# Nanobody edits against a DUF3343 domain-containing protein

The target is a DUF3343 domain-containing protein from Eubacteriales.

Target sequence, possibly a single domain: MEKFMFIAFRSREHTVKFFEEMRSRGIVGTVINTPREAEAGCGLSVRFSPRQKNAVLSILERHGFSSFIGVFEATATDGKRFVRPA

Starting nanobody, numbered sequentially rather than by an antibody scheme: QVQLVEYGGGSVQAGGYLRLSCVASGSTFSIYSVGWYRQAPGKERELVASITFDGRTNYADSVKGRFTISRDNAKNTVYLQMNSLKPEDTAVYYCAASLNIFEIYNYWGQGTQVTVSS

The predicted pose of the binder on its target:
Amino acid sequence: MEKFMFIAFRSREHTVKFFEEMRSRGIVGTVINTPREAEAGCGLSVRFSPRQKNAVLSILERHGFSSFIGVFEATATDGKRFVRPA
Amino acid sequence: QVQLVEYGGGSVQAGGYLRLSCVASGSTFSIYSVGWYRQAPGKERELVASITFDGRTNYADSVKGRFTISRDNAKNTVYLQMNSLKPEDTAVYYCAASLNIFEIYNYWGQGTQVTVSS
Repeated sequence: MEKFMFIAFRSREHTVKFFEEMRSRGIVGTVINTPREAEAGCGLSVRFSPRQKNAVLSILERHGFSSFIGVFEATATDGKRFVRPA
Repeated sequence: QVQLVEYGGGSVQAGGYLRLSCVASGSTFSIYSVGWYRQAPGKERELVASITFDGRTNYADSVKGRFTISRDNAKNTVYLQMNSLKPEDTAVYYCAASLNIFEIYNYWGQGTQVTVSS
């Protein structure tokens, strides 16, 4: 069982800007294709460890991103992926 | 962890008004989307109104034109203004929140009673 979180935006530009802000603050993350299970459309998200949730949310709170869709938790088990709101 | 407390419930005669408040603590409310639900005895909990983090709203048909949801992020509060109240609005009202623009909530308040008498 593997758990990760991701933050999704409608704008690819906003995803890249968010990722850059995370990196500038030393927060480890990875740009990924938005998981289909989130039903957020085609796009990019930033994947991160659940331990970093509060730091990631602090960026969102301070900078504002108009295309923000949501924060999600993903669990991968037996070749299946389950996604739920964080 | 966000924690939610509802205020403003009470008793009022039909045709009256009440304003409910949902106050958040433990986290800033500005990034959360919020919904108001209600549950009358013996009935399922139903969504009454919702507001996204950026202010987009939705209402159940039964309350459109009578209820208004709004938010004040500086006060970490979401309001439900309830006008033209009817006895069928009698229920426990719950505030719910989530970190997404969908009406899928995972943080809930304890509820506040609203009673509308004839």

All structures here are computer models, and every effect on binding is predicted from them, not measured.

## CDR3 and the neighbouring target strand

Trial 1 changes the binder's isoleucine 101 to arginine. In the starting design, which serves as the running best, this CDR3 residue lies against target Ile69 and forms a backbone-to-backbone hydrogen bond with it. The modelled interface deteriorates sharply, and the variant cannot be placed reliably on the target. Arginine keeps the same backbone groups, so the likely problem is the loss of a compact, branched side chain that favors strand-like pairing.

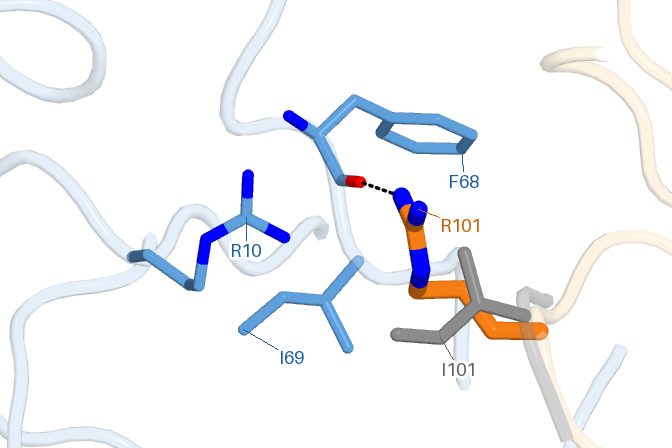
Isoleucine 101 to arginine near target Arg10, Phe68 and Ile69, with the old side chain gray, the new one orange and target residues blue. These views use one predicted model apiece and draw its polar contacts as dashes; the discussion ignores those that don't recur across predictions.

In trial 2 the edit is phenylalanine 102 to asparagine, removing a binder ring that rests on target Ile69 and Phe72. The variant comes out behind in the prediction. Asn102 only grazes target Ala38, although binder Asn100 now settles against Phe72. A small polar amide is probably a poor replacement for a broad ring over these hydrophobic residues.

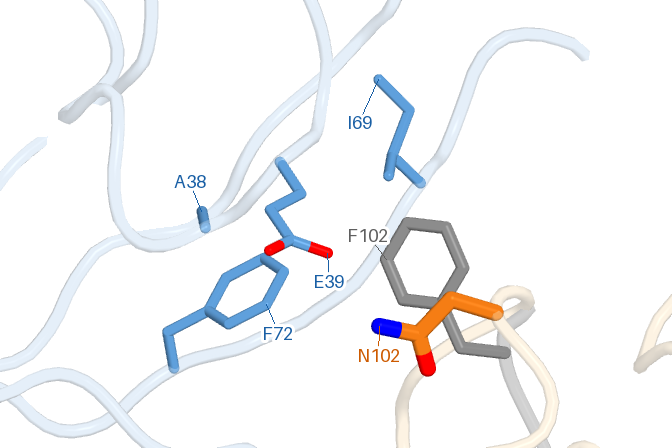
Phenylalanine 102 to asparagine, with target Ala38, Glu39, Ile69 and Phe72.

Trial 3 combines asparagine 100 to glutamine with isoleucine 104 to serine. Binder Asn100 brushes target Ile69, Gly70, Phe72 and Pro85, while Ile104 leans on Pro85. Together the edits come out far behind in the prediction, leaving no dependable binding geometry. The longer amide may fit badly, or serine may be too short to reach the target, but the two effects cannot be separated.

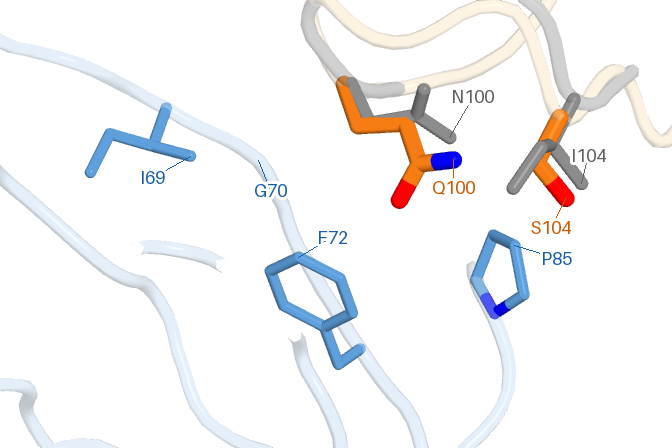
Asparagine 100 to glutamine and isoleucine 104 to serine, with target Ile69, Gly70, Phe72 and Pro85.

Trial 4 returns to the binder ring covering target Ile69 and Phe72, changing phenylalanine 102 to valine. The modelled interface deteriorates greatly, and the binder's position becomes uncertain. Hydrophobic character alone seems insufficient here, and the ring's size and flat face probably matter. The contacts do not explain why valine fares worse than asparagine.

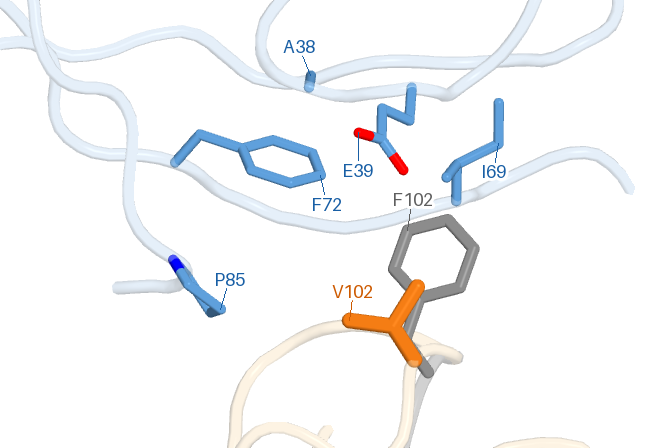
Phenylalanine 102 to valine, with target Ala38, Glu39, Ile69, Phe72 and Pro85.

## CDR1, CDR2 and the flanks of CDR3

Trial 5 pairs isoleucine 31 to lysine with tyrosine 107 to isoleucine. Ile31, in the binder's CDR1, nestles against Leu57, Leu60 and Glu61 of a target helix, and Tyr107 in CDR3 hydrogen bonds to target Lys53. The pair comes out far behind in the prediction, with no reliable docking. One edit brings charge to a leucine patch and the other removes a hydrogen-bonding hydroxyl, so either could be responsible.

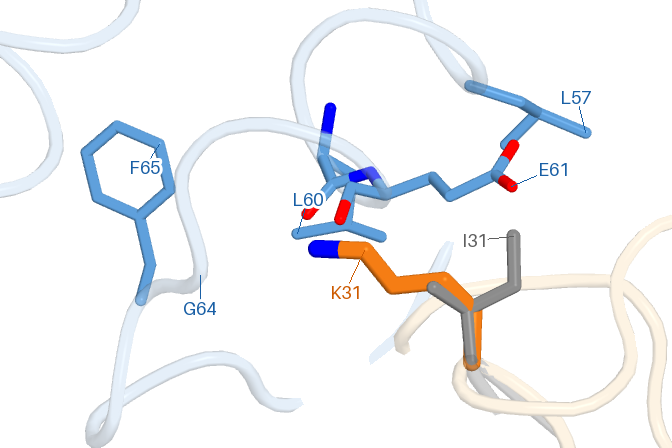
Isoleucine 31 to lysine, with the variant laid onto the earlier design's pose near target Leu57, Leu60 and Glu61.

For trial 6, the edit is phenylalanine 53 to methionine in CDR2, where the binder's ring meets target Phe68. The modelled interface deteriorates, and the variant's placement is unsure. Methionine is also hydrophobic, but its flexible chain presumably reproduces a contact between aromatic rings imperfectly.

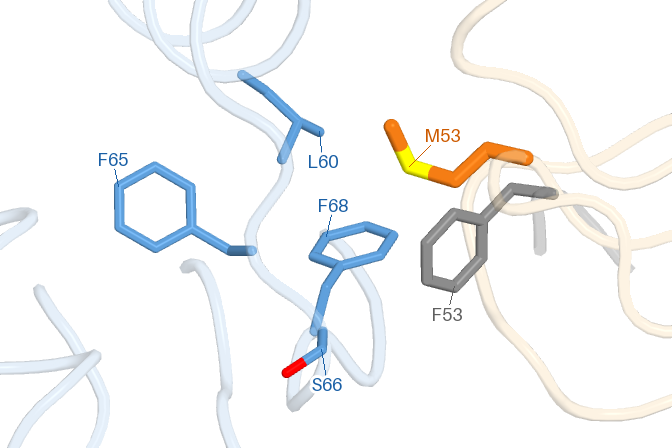
Phenylalanine 53 to methionine, with target Leu60, Phe65, Ser66 and Phe68.

Trial 7 makes two edits, isoleucine 31 to phenylalanine and leucine 99 to tryptophan. Binder Ile31 touches target Leu57, Leu60 and Glu61, while Leu99 touches Leu57 and Val71 and shares a backbone hydrogen bond with the latter. In the prediction this variant comes out far behind, without a trustworthy arrangement of the chains. Both old residues meet Leu57, so larger rings may crowd the same patch, though neither edit is tested alone.

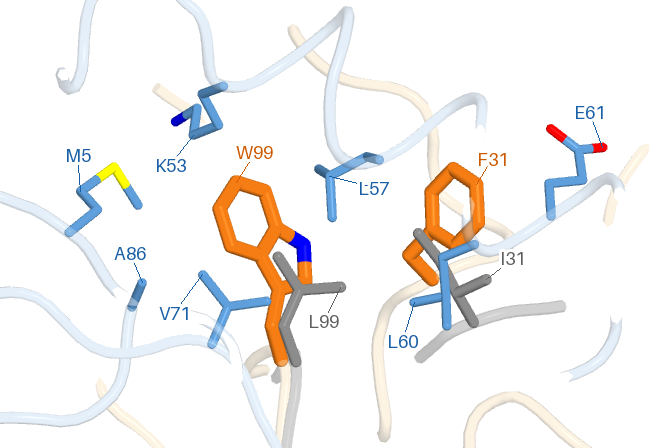
Leucine 99 to tryptophan and isoleucine 31 to phenylalanine, with target Leu57, Leu60, Glu61 and Val71.

In trial 8, the change is asparagine 106 to glycine. The binder's asparagine hydrogen bonds to the backbone of Pro85 and Ala86 at the target's C-terminus. A large deterioration of the modelled interface follows, and no convincing complex emerges. The amide probably anchors this side of CDR3 to the target's exposed backbone, a job glycine has no side chain to do.

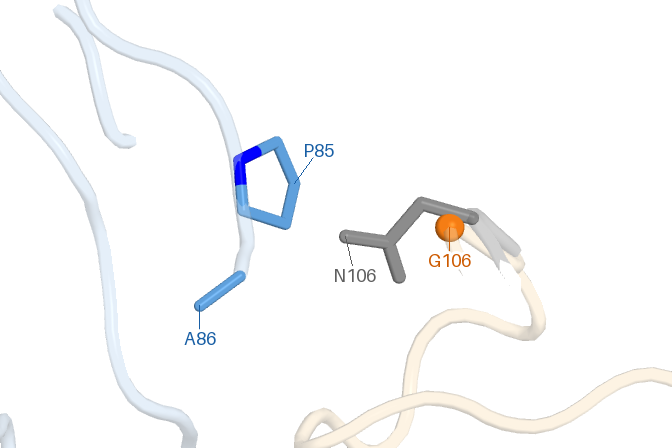
Asparagine 106 to glycine, with target Pro85 and Ala86.

## The centre of CDR3 and the outer contacts

Trial 9 joins asparagine 100 to serine with isoleucine 101 to aspartate. Binder Asn100 lightly contacts target Ile69, Gly70, Phe72 and Pro85, and Ile101 meets Ile69 through both side chain and backbone. The combination comes out far behind in the prediction and cannot be positioned with confidence. A carboxylate beside hydrophobic Ile69 is a plausible cause, although serine may contribute.

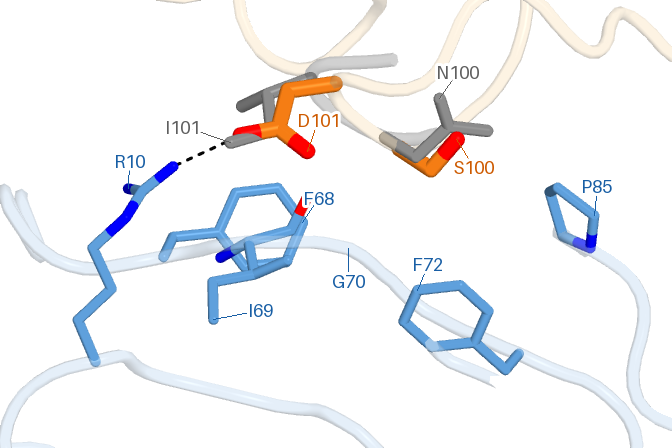
Isoleucine 101 to aspartate and asparagine 100 to serine, with target Arg10, Phe68, Ile69 and Phe72.

Trial 10 tests isoleucine 101 to tyrosine on its own, again at the binder residue paired with target Ile69. The modelled interface deteriorates severely, leaving the binding mode unresolved. Since an uncharged ring fares poorly too, charge cannot be the whole explanation at this position. Isoleucine's compact shape is the more likely requirement.

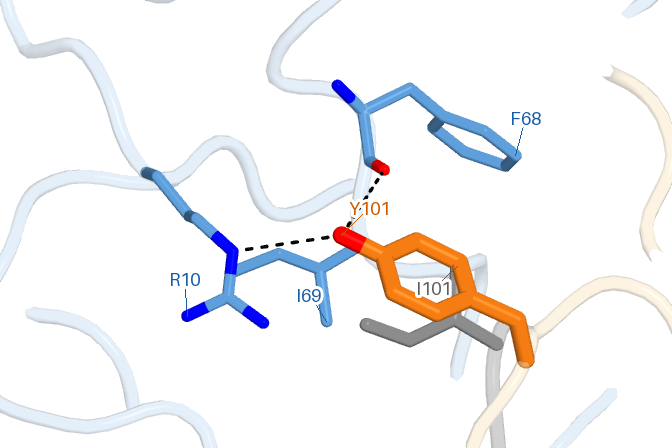
Isoleucine 101 to tyrosine, with target Arg10, Phe68 and Ile69.

The edits in trial 11 are phenylalanine 53 to aspartate and asparagine 106 to histidine. Binder Phe53 rests against target Phe68, and Asn106 bonds to the backbone of Pro85 and Ala86. This design comes out far behind in the prediction, with no credible placement. Aspartate offers Phe68 little hydrophobic surface, and histidine holds its polar atoms differently from asparagine, but their shares of the loss are unknown.

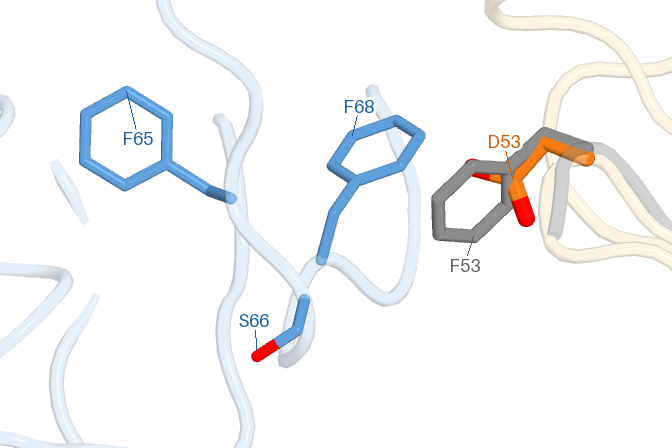
Phenylalanine 53 to aspartate, with the variant laid onto the earlier design's pose near target Phe65, Ser66 and Phe68.

Trial 12 combines phenylalanine 53 to methionine with tyrosine 107 to glycine, altering the binder's partners for target Phe68 and Lys53 respectively. The modelled interface deteriorates greatly, and the docking is again uncertain. Methionine alone gives a smaller setback, which suggests that removing Tyr107 adds a cost in this setting. That could reflect its hydrogen bond or its support of the base of CDR3.

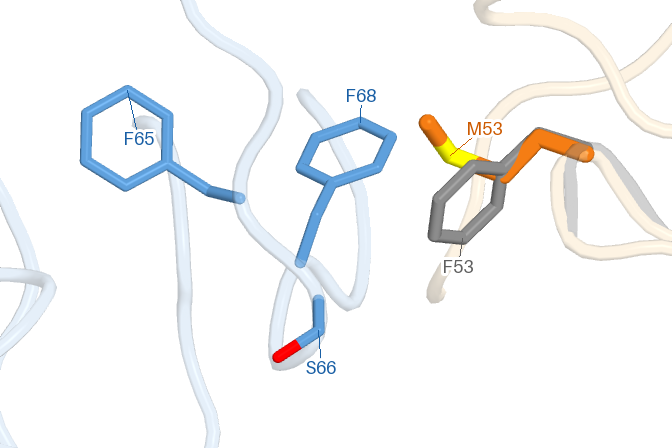
Phenylalanine 53 to methionine, with the variant laid onto the earlier design's pose near target Phe65, Ser66 and Phe68.

## CDR3 between the target's loops and strand

Trial 13 changes isoleucine 104 to arginine, at the binder position that leans on target Pro85. The variant comes out far ahead in the prediction and becomes the running best, so Arg104 is carried forward. The new side chain hydrogen bonds to the backbone of target Ala38 and Glu39 and lies along Glu39. Arginine's length and hydrogen-bond donors probably let it reach carbonyls that isoleucine cannot use. The nearby acid may welcome its charge, although no salt bridge is seen.

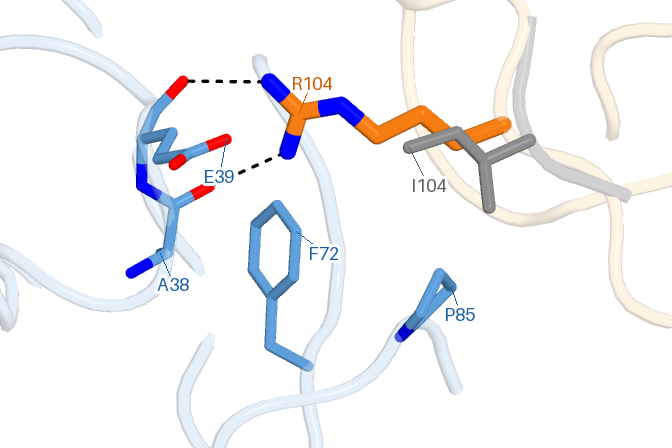
Isoleucine 104 to arginine, with target Ala38, Glu39, Phe72 and Pro85.

Trial 14 applies asparagine 106 to leucine to the running best, in which the binder's asparagine touches target Pro85 and hydrogen bonds to its backbone. The modelled interface deteriorates sharply, and the complex is no longer well defined. Leucine is similar in size but has no polar side-chain atoms. Taken with the glycine result, this suggests the position needs a well-placed hydrogen bond, beyond simply filling space.

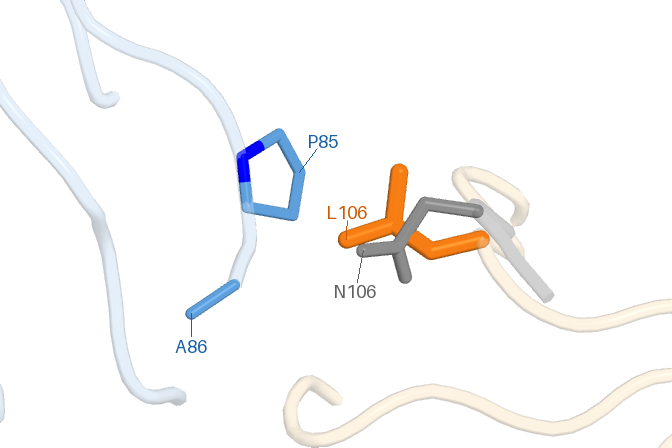
Asparagine 106 to leucine, with target Pro85 and Ala86.

Trial 15 couples leucine 99 to valine with phenylalanine 102 to alanine. Binder Leu99 contacts target Leu57 and Val71 and pairs with the Val71 backbone, while Phe102 now lies against Ala40 and Ile69. Against the running best, the variant comes out far behind in the prediction and lacks a reliable orientation. Both edits shrink hydrophobic side chains and may leave gaps. Earlier losses at position 102 make alanine a suspect, leaving the effect of valine open.

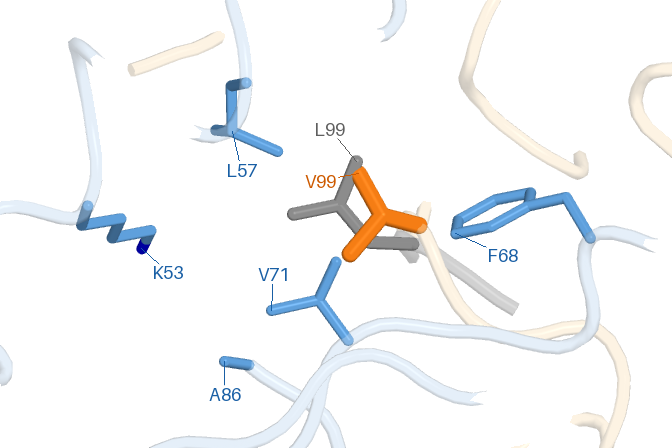
Leucine 99 to valine, with target Lys53, Leu57, Phe68 and Val71.

In trial 16, isoleucine 101 to leucine accompanies arginine 104 to glutamate. Binder Ile101 pairs with target Ile69, and Arg104 bonds to the backbone of Ala38 and Glu39. The modelled interface deteriorates by a wide margin, and no secure placement is found. Glutamate cannot donate arginine's hydrogen bonds and may be repelled by Glu39. Leucine also shifts the branch point at position 101, so the loss cannot be assigned to one edit.

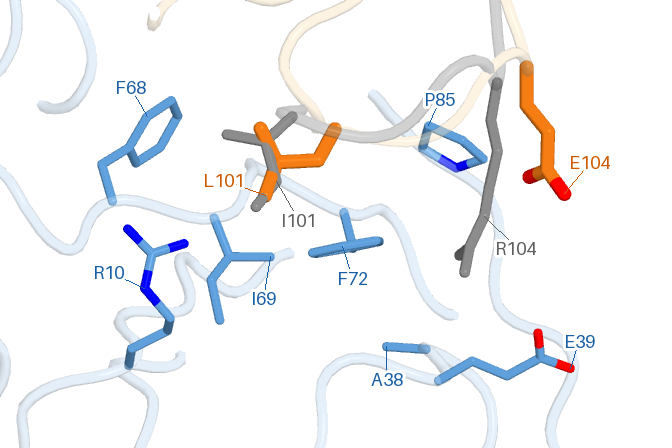
Arginine 104 to glutamate and isoleucine 101 to leucine, with target Ala38, Glu39, Phe68 and Ile69.

## CDR1 beside the target helix, with edits in CDR3

Trial 17 brings together serine 30 to proline and asparagine 100 to isoleucine. Binder Ser30 has no consistent contact with the target, and Asn100 only skims Ile69, Gly70, Phe72 and Pro85. The pair comes out far behind in the prediction, with its position on the target in doubt. Such light contacts do not explain the loss, though either edit might distort its own loop.

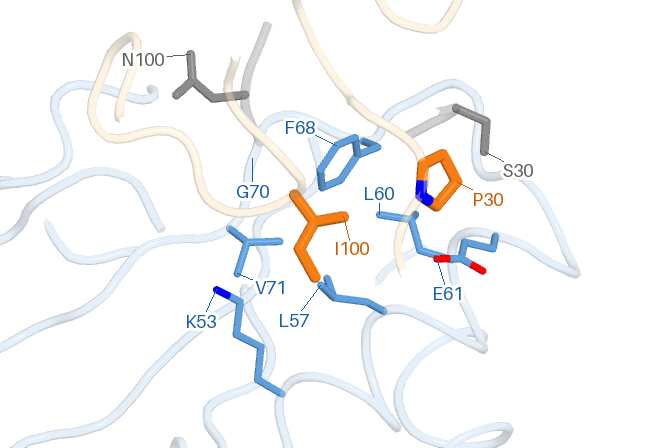
Asparagine 100 to isoleucine and serine 30 to proline, with the variant laid onto the earlier design's pose near target Leu57, Glu61, Gly70 and Val71.

Trial 18 combines threonine 28 to arginine with glutamate 103 to glycine. In the running best, binder Thr28 rests against target Glu61, and Glu103 makes no lasting target contact. The modelled interface improves, and both edits are kept. Arg28 forms a salt bridge with Glu61, hydrogen bonds to the backbone of target Asn54, and extends along Leu57, Ser58 and Glu61. Gly103 stays clear of the target, while neighbouring binder Phe102 regains contact with target Phe72. Arginine suits this partly acidic helix, but glycine may also help by relaxing CDR3 or removing a negative charge, so the gain belongs to the pair.

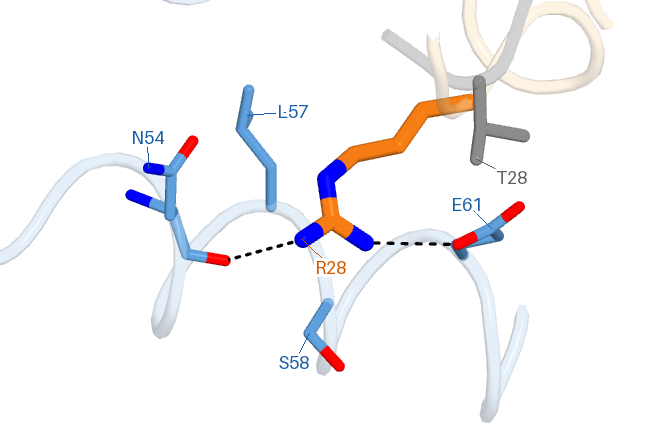
Threonine 28 to arginine, with target Asn54, Leu57, Ser58 and Glu61.

## The assembled interface

The best design overall carries threonine 28 to arginine, glutamate 103 to glycine and isoleucine 104 to arginine. It comes out far ahead of the starting nanobody in the prediction, and its interface is modelled with confidence.

Its sequence: QVQLVEYGGGSVQAGGYLRLSCVASGSRFSIYSVGWYRQAPGKERELVASITFDGRTNYADSVKGRFTISRDNAKNTVYLQMNSLKPEDTAVYYCAASLNIFGRYNYWGQGTQVTVSS

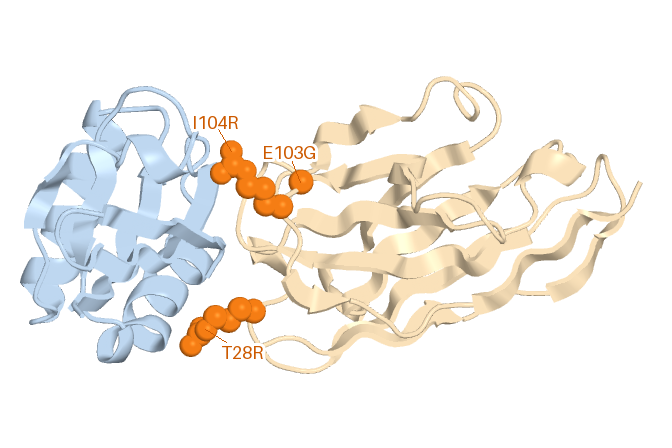
The whole final complex, with the target pale blue, the binder pale orange and the side chains that differ from the start shown as orange spheres.

The predictions favor a binder whose CDR3 pairs with the target backbone at Ile69 and Val71, surrounded by closely fitted hydrophobic side chains. They prefer isoleucine at binder position 101 and phenylalanine at both 102, over target Ala40, Ile69 and Phe72, and 53, against target Phe68. Binder Ile31 and Leu99 cover the surface around target Leu57, and Asn100 meets Phe72. These three appear worth keeping, although each is changed only alongside another edit.

Around this core, the predictions favor side chains that donate hydrogen bonds. Binder Arg104 reaches the backbone of target Ala38 and Glu39, and Asn106 holds that of Pro85 and Ala86. Arg28, supported only in combination with Gly103, complements target Glu61. Positive charge needs careful placement, since binder Arg56 sits near target Arg10, a possible repulsion that no trial addresses.

The predictions weigh against long or bulky side chains at binder position 101, giving up the rings at 53 and 102, and removing the polar group at 106. Paired edits also suggest avoiding an acid at 104 and the loss of Tyr107, although that tyrosine is not among the final design's contacts.